# Nanobody mutations against a VRR-NUC domain protein

The target is a VRR-NUC domain-containing protein from Candidatus Scalindua sp.

Target sequence: MKVEKNKLILSEAEIQHQIMEYLALIPKVVPKFWRQNTGAMKIEDRFIKFGETGTSDILGYMNDGKILAIEVKRPGENPTPEQLKFLRGIHKANGIAIIARRIEDVNMRLKMAGYLK

Starting nanobody, numbered sequentially along the chain: QVQLQESGGGSVQAGGSLKLSCAASGRTSGIEYIGWFRQAPGQDREFVATIRRGGSAHYADSVKGRFTISRDNAKNTGYLQMNSLKPEDTAVYYCAALQFPLGDNEFPKYYWGQGTQVTVSS

Predicted complex (target, then binder):
Amino acid sequence: MKVEKNKLILSEAEIQHQIMEYLALIPKVVPKFWRQNTGAMKIEDRFIKFGETGTSDILGYMNDGKILAIEVKRPGENPTPEQLKFLRGIHKANGIAIIARRIEDVNMRLKMAGYLK
Amino acid sequence: QVQLQESGGGSVQAGGSLKLSCAASGRTSGIEYIGWFRQAPGQDREFVATIRRGGSAHYADSVKGRFTISRDNAKNTGYLQMNSLKPEDTAVYYCAALQFPLGDNEFPKYYWGQGTQVTVSS
């Protein structure tokens, strides 16, 4: 965590942690969620890919069975093309796709989608 | 960009009715949700109602049965019919929209109107 010009600047990992803590407070809305690991590792001059490219940082499901996908970004940063493609796919499949830079982005989206009253 | 303009606010007596409108203009393709939030002085912004492009609507418990949200997708306009108004419904009402654009480099975005005052007298 860094402080710059009287502001608290959170890393992406810190923002993700705050969102995970928030989701843990609303289990009747989001019964299950988890951190999704994706990436590649190098073994003997080749890359072994695990997880789907572009998969969101947090996955779960809503209380009505719809998939939840949250892509976490720092302020001013945007999803990659692959991350955006994944989010659009979730949306087209009637899931809940969110780009979140703070807890309020998740809360707002859940209210707009009718899960919070 | 999308611009939202609310209208239809005003003053009414308790038990009265008002109908709010939220007209969207600009690049309006992909507006998936239109919703209403309200904020009374000294309080946090409160969710009121939301309606999806397909017509599915959701309401806060405090307004369910009294308010009806609708939309006209051809006019890119959302409506909030408010019946049986109570003094506690007094607030600035904000329209909100969530756009899921179809372009490869475009991101989902939220848009807000400037707000319209609703005042309900005893």

Every structure and outcome here comes from prediction, with no binding measured.

## CDR1 and the CDR3 loop

Round 1 tests Y33R+I34S+D104S. Bottom line: much poorer predicted binding than the starting design, which remains the current lead. In the lead, binder Y33 rests on target M112 and A113, I34 grazes M112, and D104 forms a salt bridge and a backbone hydrogen bond with target R88. The variant has no reliable pose. It gives up both an aromatic ring and an acidic group, so the cause is unresolved.

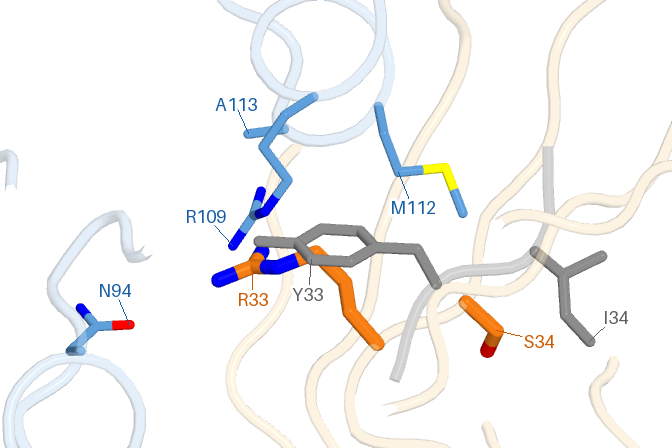
Y33R+I34S near target N94, R109, M112 and A113, with old side chains gray, new ones orange and target residues blue. Here and below, any dashes link polar atoms that lie close in one sampled model; the text goes by what most predictions agree on, which may be fewer bonds.

In round 2, the complex bearing F100L+D104Q is likely far looser than the current lead's. Binder F100 normally lies against target H91, A97 and R109. Leucine lacks its broad ring, and glutamine cannot supply D104's charge to target R88. No dependable pose emerges.

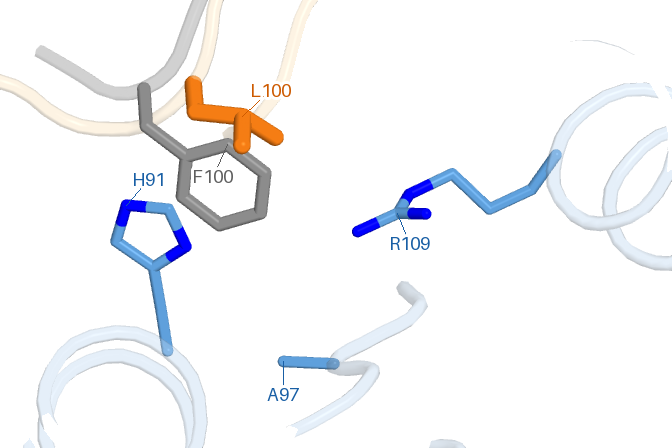
F100L with target H91, A97 and R109.

Round 3 applies F100L alone, and binding is presumably reduced. Leucine keeps only target H91. Elsewhere, binder D104 loses its backbone hydrogen bond to target R88, and binder F107 leaves target I99. The setback is milder than in round 2, suggesting that D104Q added harm there.

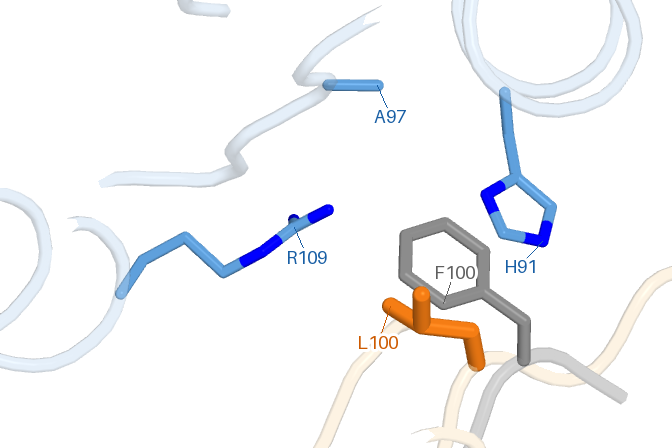
F100L beside target H91, A97 and R109.

Round 4 is I34V, and the computed verdict is roughly neutral for binding. Binder I34 only brushes target M112, and the shorter valine makes no consistent contact, so little seems to be at stake. The lead is unchanged.

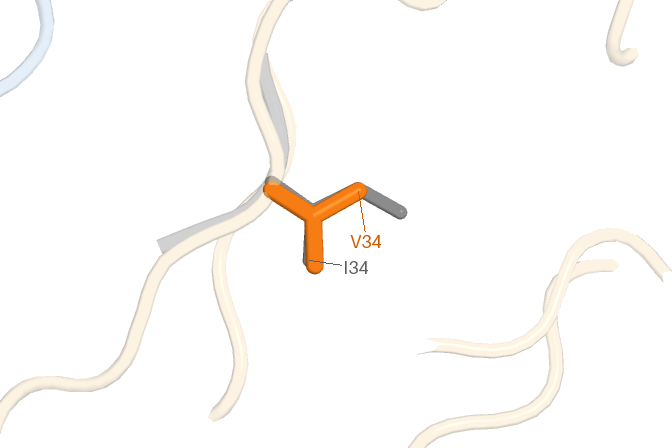
I34V, with no target residue close enough to be drawn.

## CDR2, CDR3 and the surface around target M112

The round 5 variant, Y33V+D104G+Y110N, is predicted to be far less able to bind the target, and its pose is uncertain. It removes the binder's Y33 ring from target M112 and A113, its Y110 ring from target M108 and R109, and its D104 charge from target R88. Smaller residues plausibly leave the nonpolar surface poorly covered, though no single mutation can be blamed.

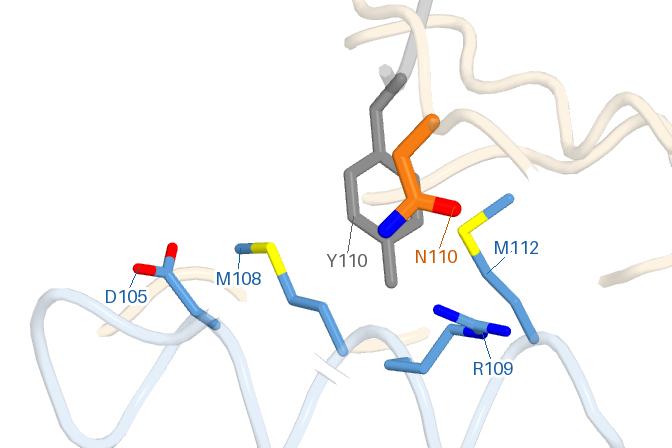
Y110N with target D105, M108, R109 and M112.

In round 6, T50L+D104T is expected to weaken binding sharply. Binder T50, in CDR2, sits against target M112 and hydrogen-bonds to its backbone. Leucine is bulkier and has no hydroxyl, while threonine at 104 cannot form the salt bridge to target R88. Either change could explain why the model finds no convincing pose.

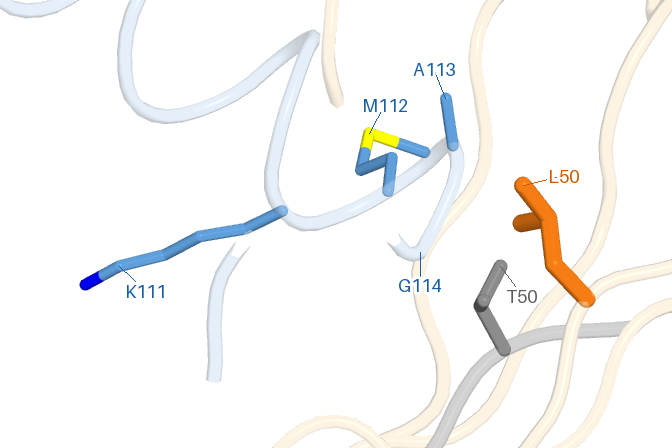
T50L with target K111, M112, A113 and G114.

Round 7 tries Y33E+F100E+F107Y. Bottom line: much poorer predicted binding, with no trustworthy pose. The lead's F107 nestles against target N78, P79, L84 and I99, and tyrosine adds a hydroxyl to this largely nonpolar patch. The glutamates put charges where rings covered target M112 and H91. Burying polar groups is often costly, which may be the problem here.

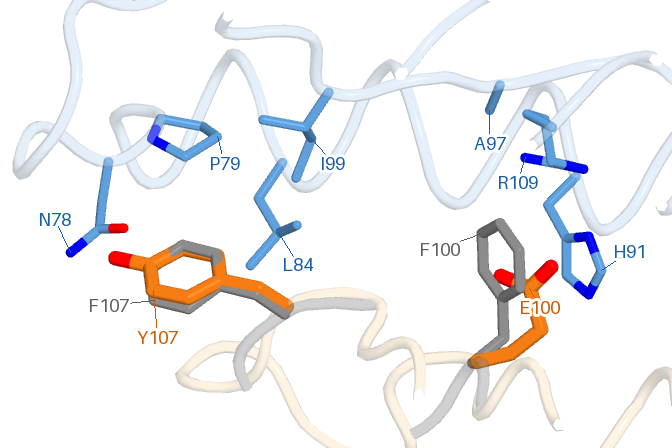
F107Y and F100E, laid onto the earlier design's pose, with target N78, P79, L84, H91, A97, I99 and R109.

In round 8, the complex with F100I+N105G+Y110D is likely far looser than with the current lead. Binder I100 reaches only target H91, and G105, like the asparagine before it, merely skims target L84, now along with R88. Binder D110 loses the tyrosine's packing on target M108 and R109. The binder's D104 backbone bond to target R88 and its P108 contact with target I99 also disappear.

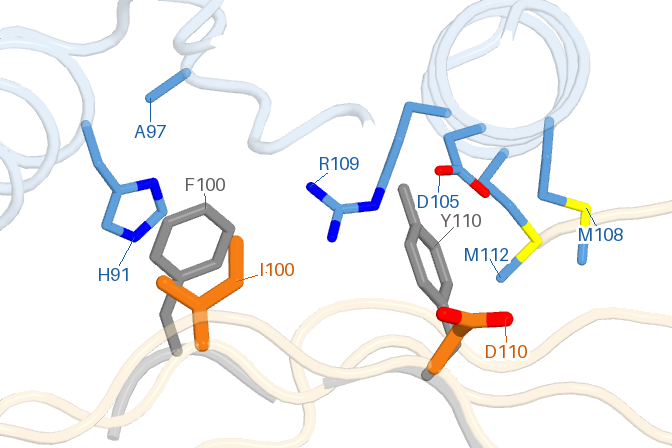
F100I+Y110D with target H91, A97, D105, M108, R109 and M112.

Round 9 applies F100I alone. Binding is presumably enhanced, and this becomes the current lead. Isoleucine retains target H91 but gives up A97 and R109, while binder L102 gains packing on target K92. Near target K117, binder D61 loses a salt bridge and binder K64 loses a like-charge approach; binder P108 also eases off target I99.

These contacts do not clearly explain why isoleucine helps where leucine hurts, since both touch only H91. The result does point to N105G, Y110D or both as the trouble in round 8.

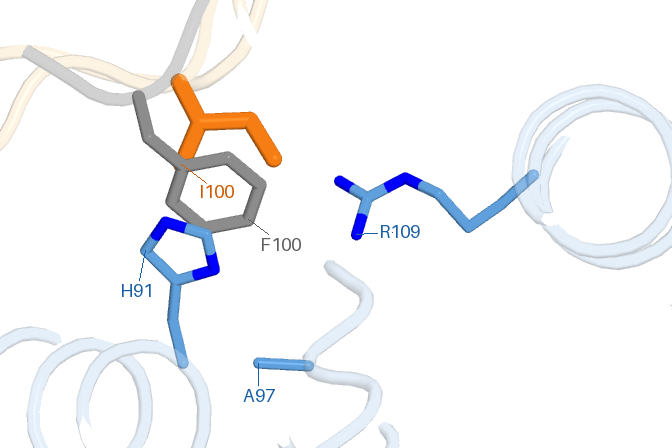
F100I with target H91, A97 and R109.

Round 10 is Y33V, and the computed verdict is strongly destabilizing for binding. With this mutation alone, the model can no longer place the binder reliably. Valine is nonpolar but short, so covering target M112 and A113 probably takes the reach or flat face of tyrosine.

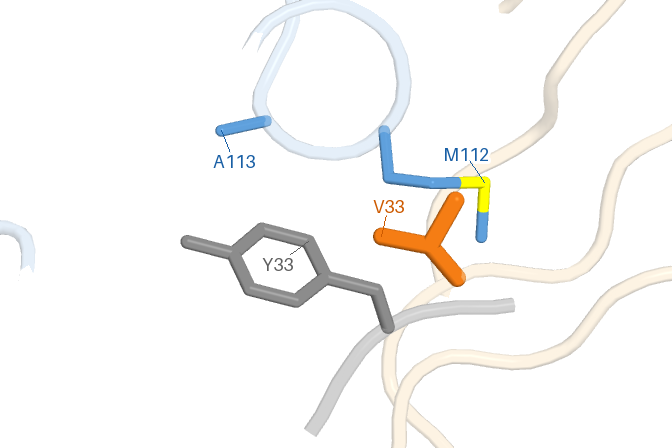
Y33V with target M112 and A113.

The round 11 variant, Y33L+L98A+L102E, is predicted to leave the binder far less able to bind, again without a settled pose. It removes the Y33 ring, trims binder L98 where it leans on target R109, and puts a charge in place of binder L102 beside target K92. Round 10 makes Y33L a suspect, but the effects are not separated.

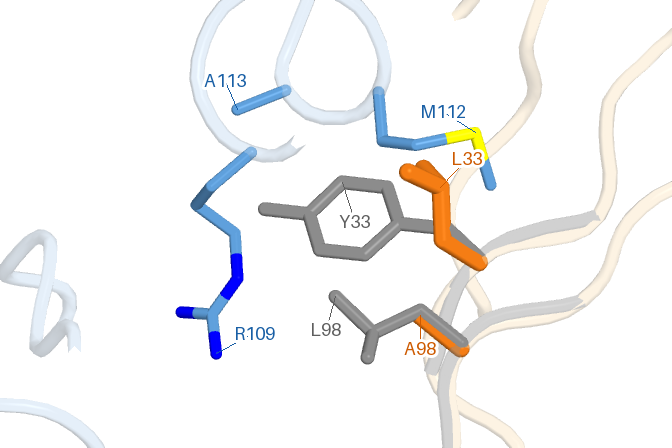
Y33L and L98A, laid onto the earlier design's pose, with target R109, M112 and A113.

## CDR3 along target R88, K92 and R109

In round 12, L102I is expected to weaken binding. Binder L102 packs against target K92, whereas isoleucine only grazes target R88. Binder P108 regains target I99, evidently without making up the difference. Branching nearer the backbone may keep the side chain from reaching K92.

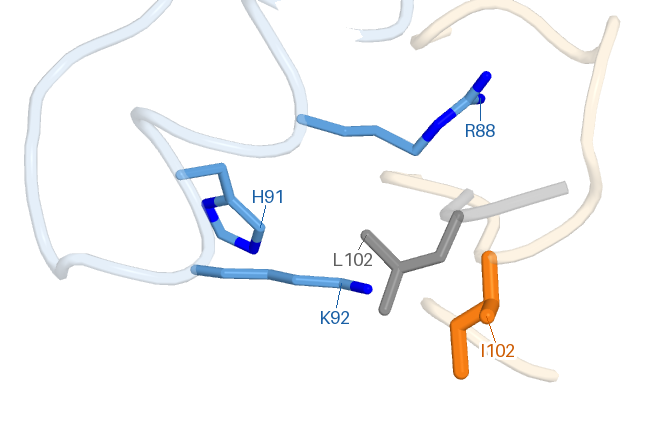
L102I with target R88, H91 and K92.

Round 13 combines I100F+P101T+P108D. Bottom line: improved predicted binding, and all three mutations pass into the current lead. The restored F100 adds target R109 to its H91 contact. Binder P101 had no regular partner, but T101 makes a backbone hydrogen bond to target R88, as binder L102 and E106 now do. Binder D108 lightly touches target A97 and I98 as well as the proline's neighbors, I99 and R109.

Binder N105 picks up target N78 as F107 leaves it, while binder L102 leaves target K92 and binder D104 loses its salt bridge to R88. Removing the prolines may let the loop settle differently around R88, but the gain belongs to the combination.

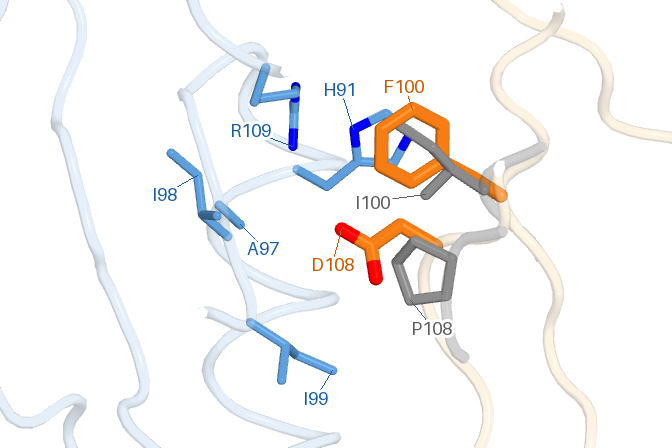
I100F+P108D with target H91, A97, I98, I99 and R109.

In round 14, the complex bearing F100L is likely looser than the current lead's. Leucine holds target H91 but drops R109. The backbone bonds from binder T101 and E106 to target R88 vanish, as does binder N105's contact with target N78. As in round 3, leucine here seems to unsettle the rest of the loop.

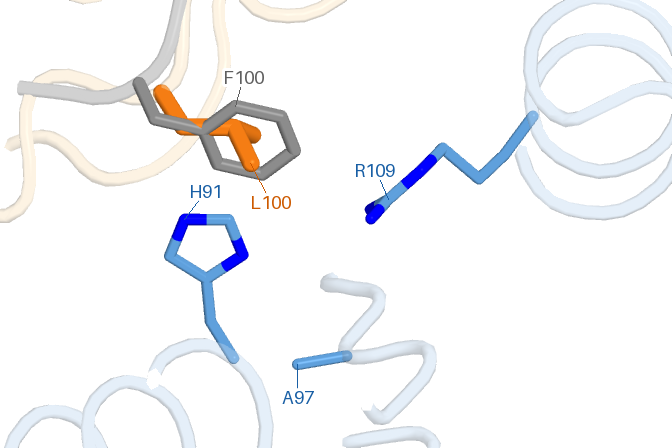
F100L against target H91, A97 and R109.

Round 15 applies D108K, and binding is presumably much reduced. The lysine trades the aspartate's light contacts for packing on target I98, and binder E106 loses its backbone bond to target R88. A positive charge near target R109 is a plausible source of repulsion.

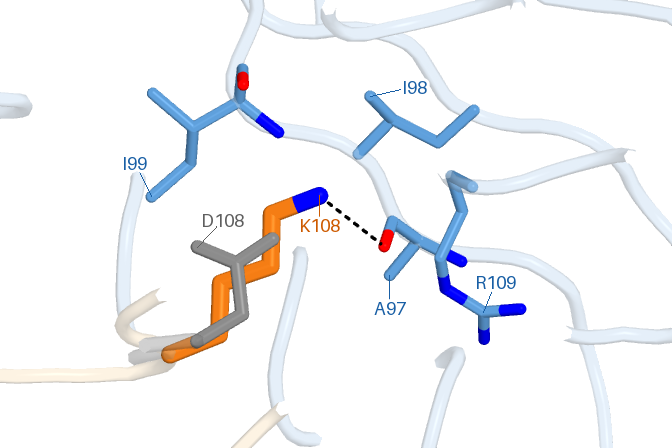
D108K with target A97, I98, I99 and R109.

Round 16 is L102E+D108E. The computed verdict is stabilizing for binding, and the pair joins the current lead. Binder E102 exchanges leucine's packing and backbone bond at target R88 for a salt bridge with target K92. Binder E108, longer than aspartate, forms a salt bridge with target R109 and a hydrogen bond to the backbone of target I99. Both acids suit this basic surface, though their separate contributions are unknown. L102E was also part of round 11, so a mutation's companions and background evidently matter.

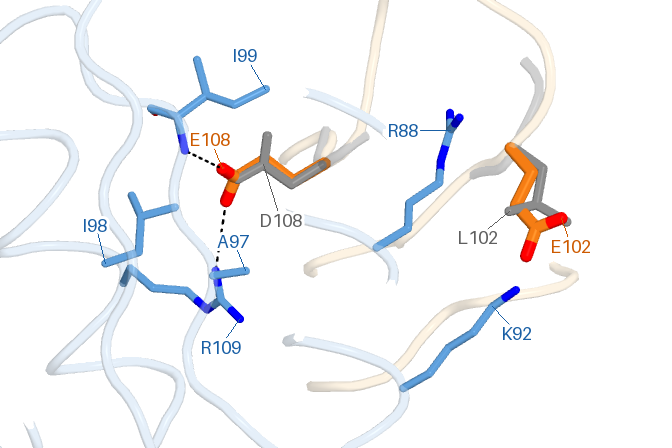
D108E+L102E with target R88, K92, A97, I98, I99 and R109.

## The interface as a whole

The round 16 design is the best overall. It differs from the start by P101T+L102E+P108E, with a confidently modelled interface and far better predicted binding.

Final sequence: QVQLQESGGGSVQAGGSLKLSCAASGRTSGIEYIGWFRQAPGQDREFVATIRRGGSAHYADSVKGRFTISRDNAKNTGYLQMNSLKPEDTAVYYCAALQFTEGDNEFEKYYWGQGTQVTVSS

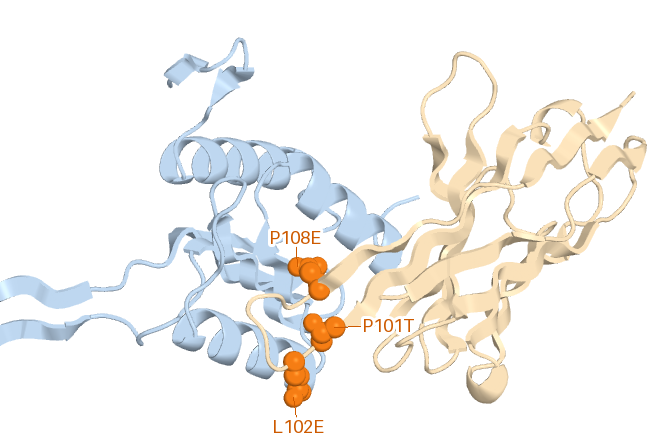
The whole final complex, with the target pale blue, the binder pale orange and side chains that differ from the start as orange spheres.

The predictions favor broad, largely aromatic cover over target M108, M112 and A113, with binder Y33 the best-supported requirement. Binder F37, Y110 and W112 share that surface, and T50 adds a hydrogen bond to the M112 backbone, though none of these is tested alone.

In CDR3, the favored arrangement has binder F100 against target H91 and R109, and binder F107 against target L87, R88, H91, A97 and I99. Isoleucine also serves at 100 in the original loop. The backbone at binder 101 and 106 engages target R88, while glutamates at 102 and 108 meet target K92 and R109. Binder D104's salt bridge appears dispensable once the loop rearranges.

The predictions argue against valine at binder 33, leucine at 100, isoleucine at 102 and lysine at 108. Replacing Y110 or T50 also looks risky, although that evidence comes only from combined mutations.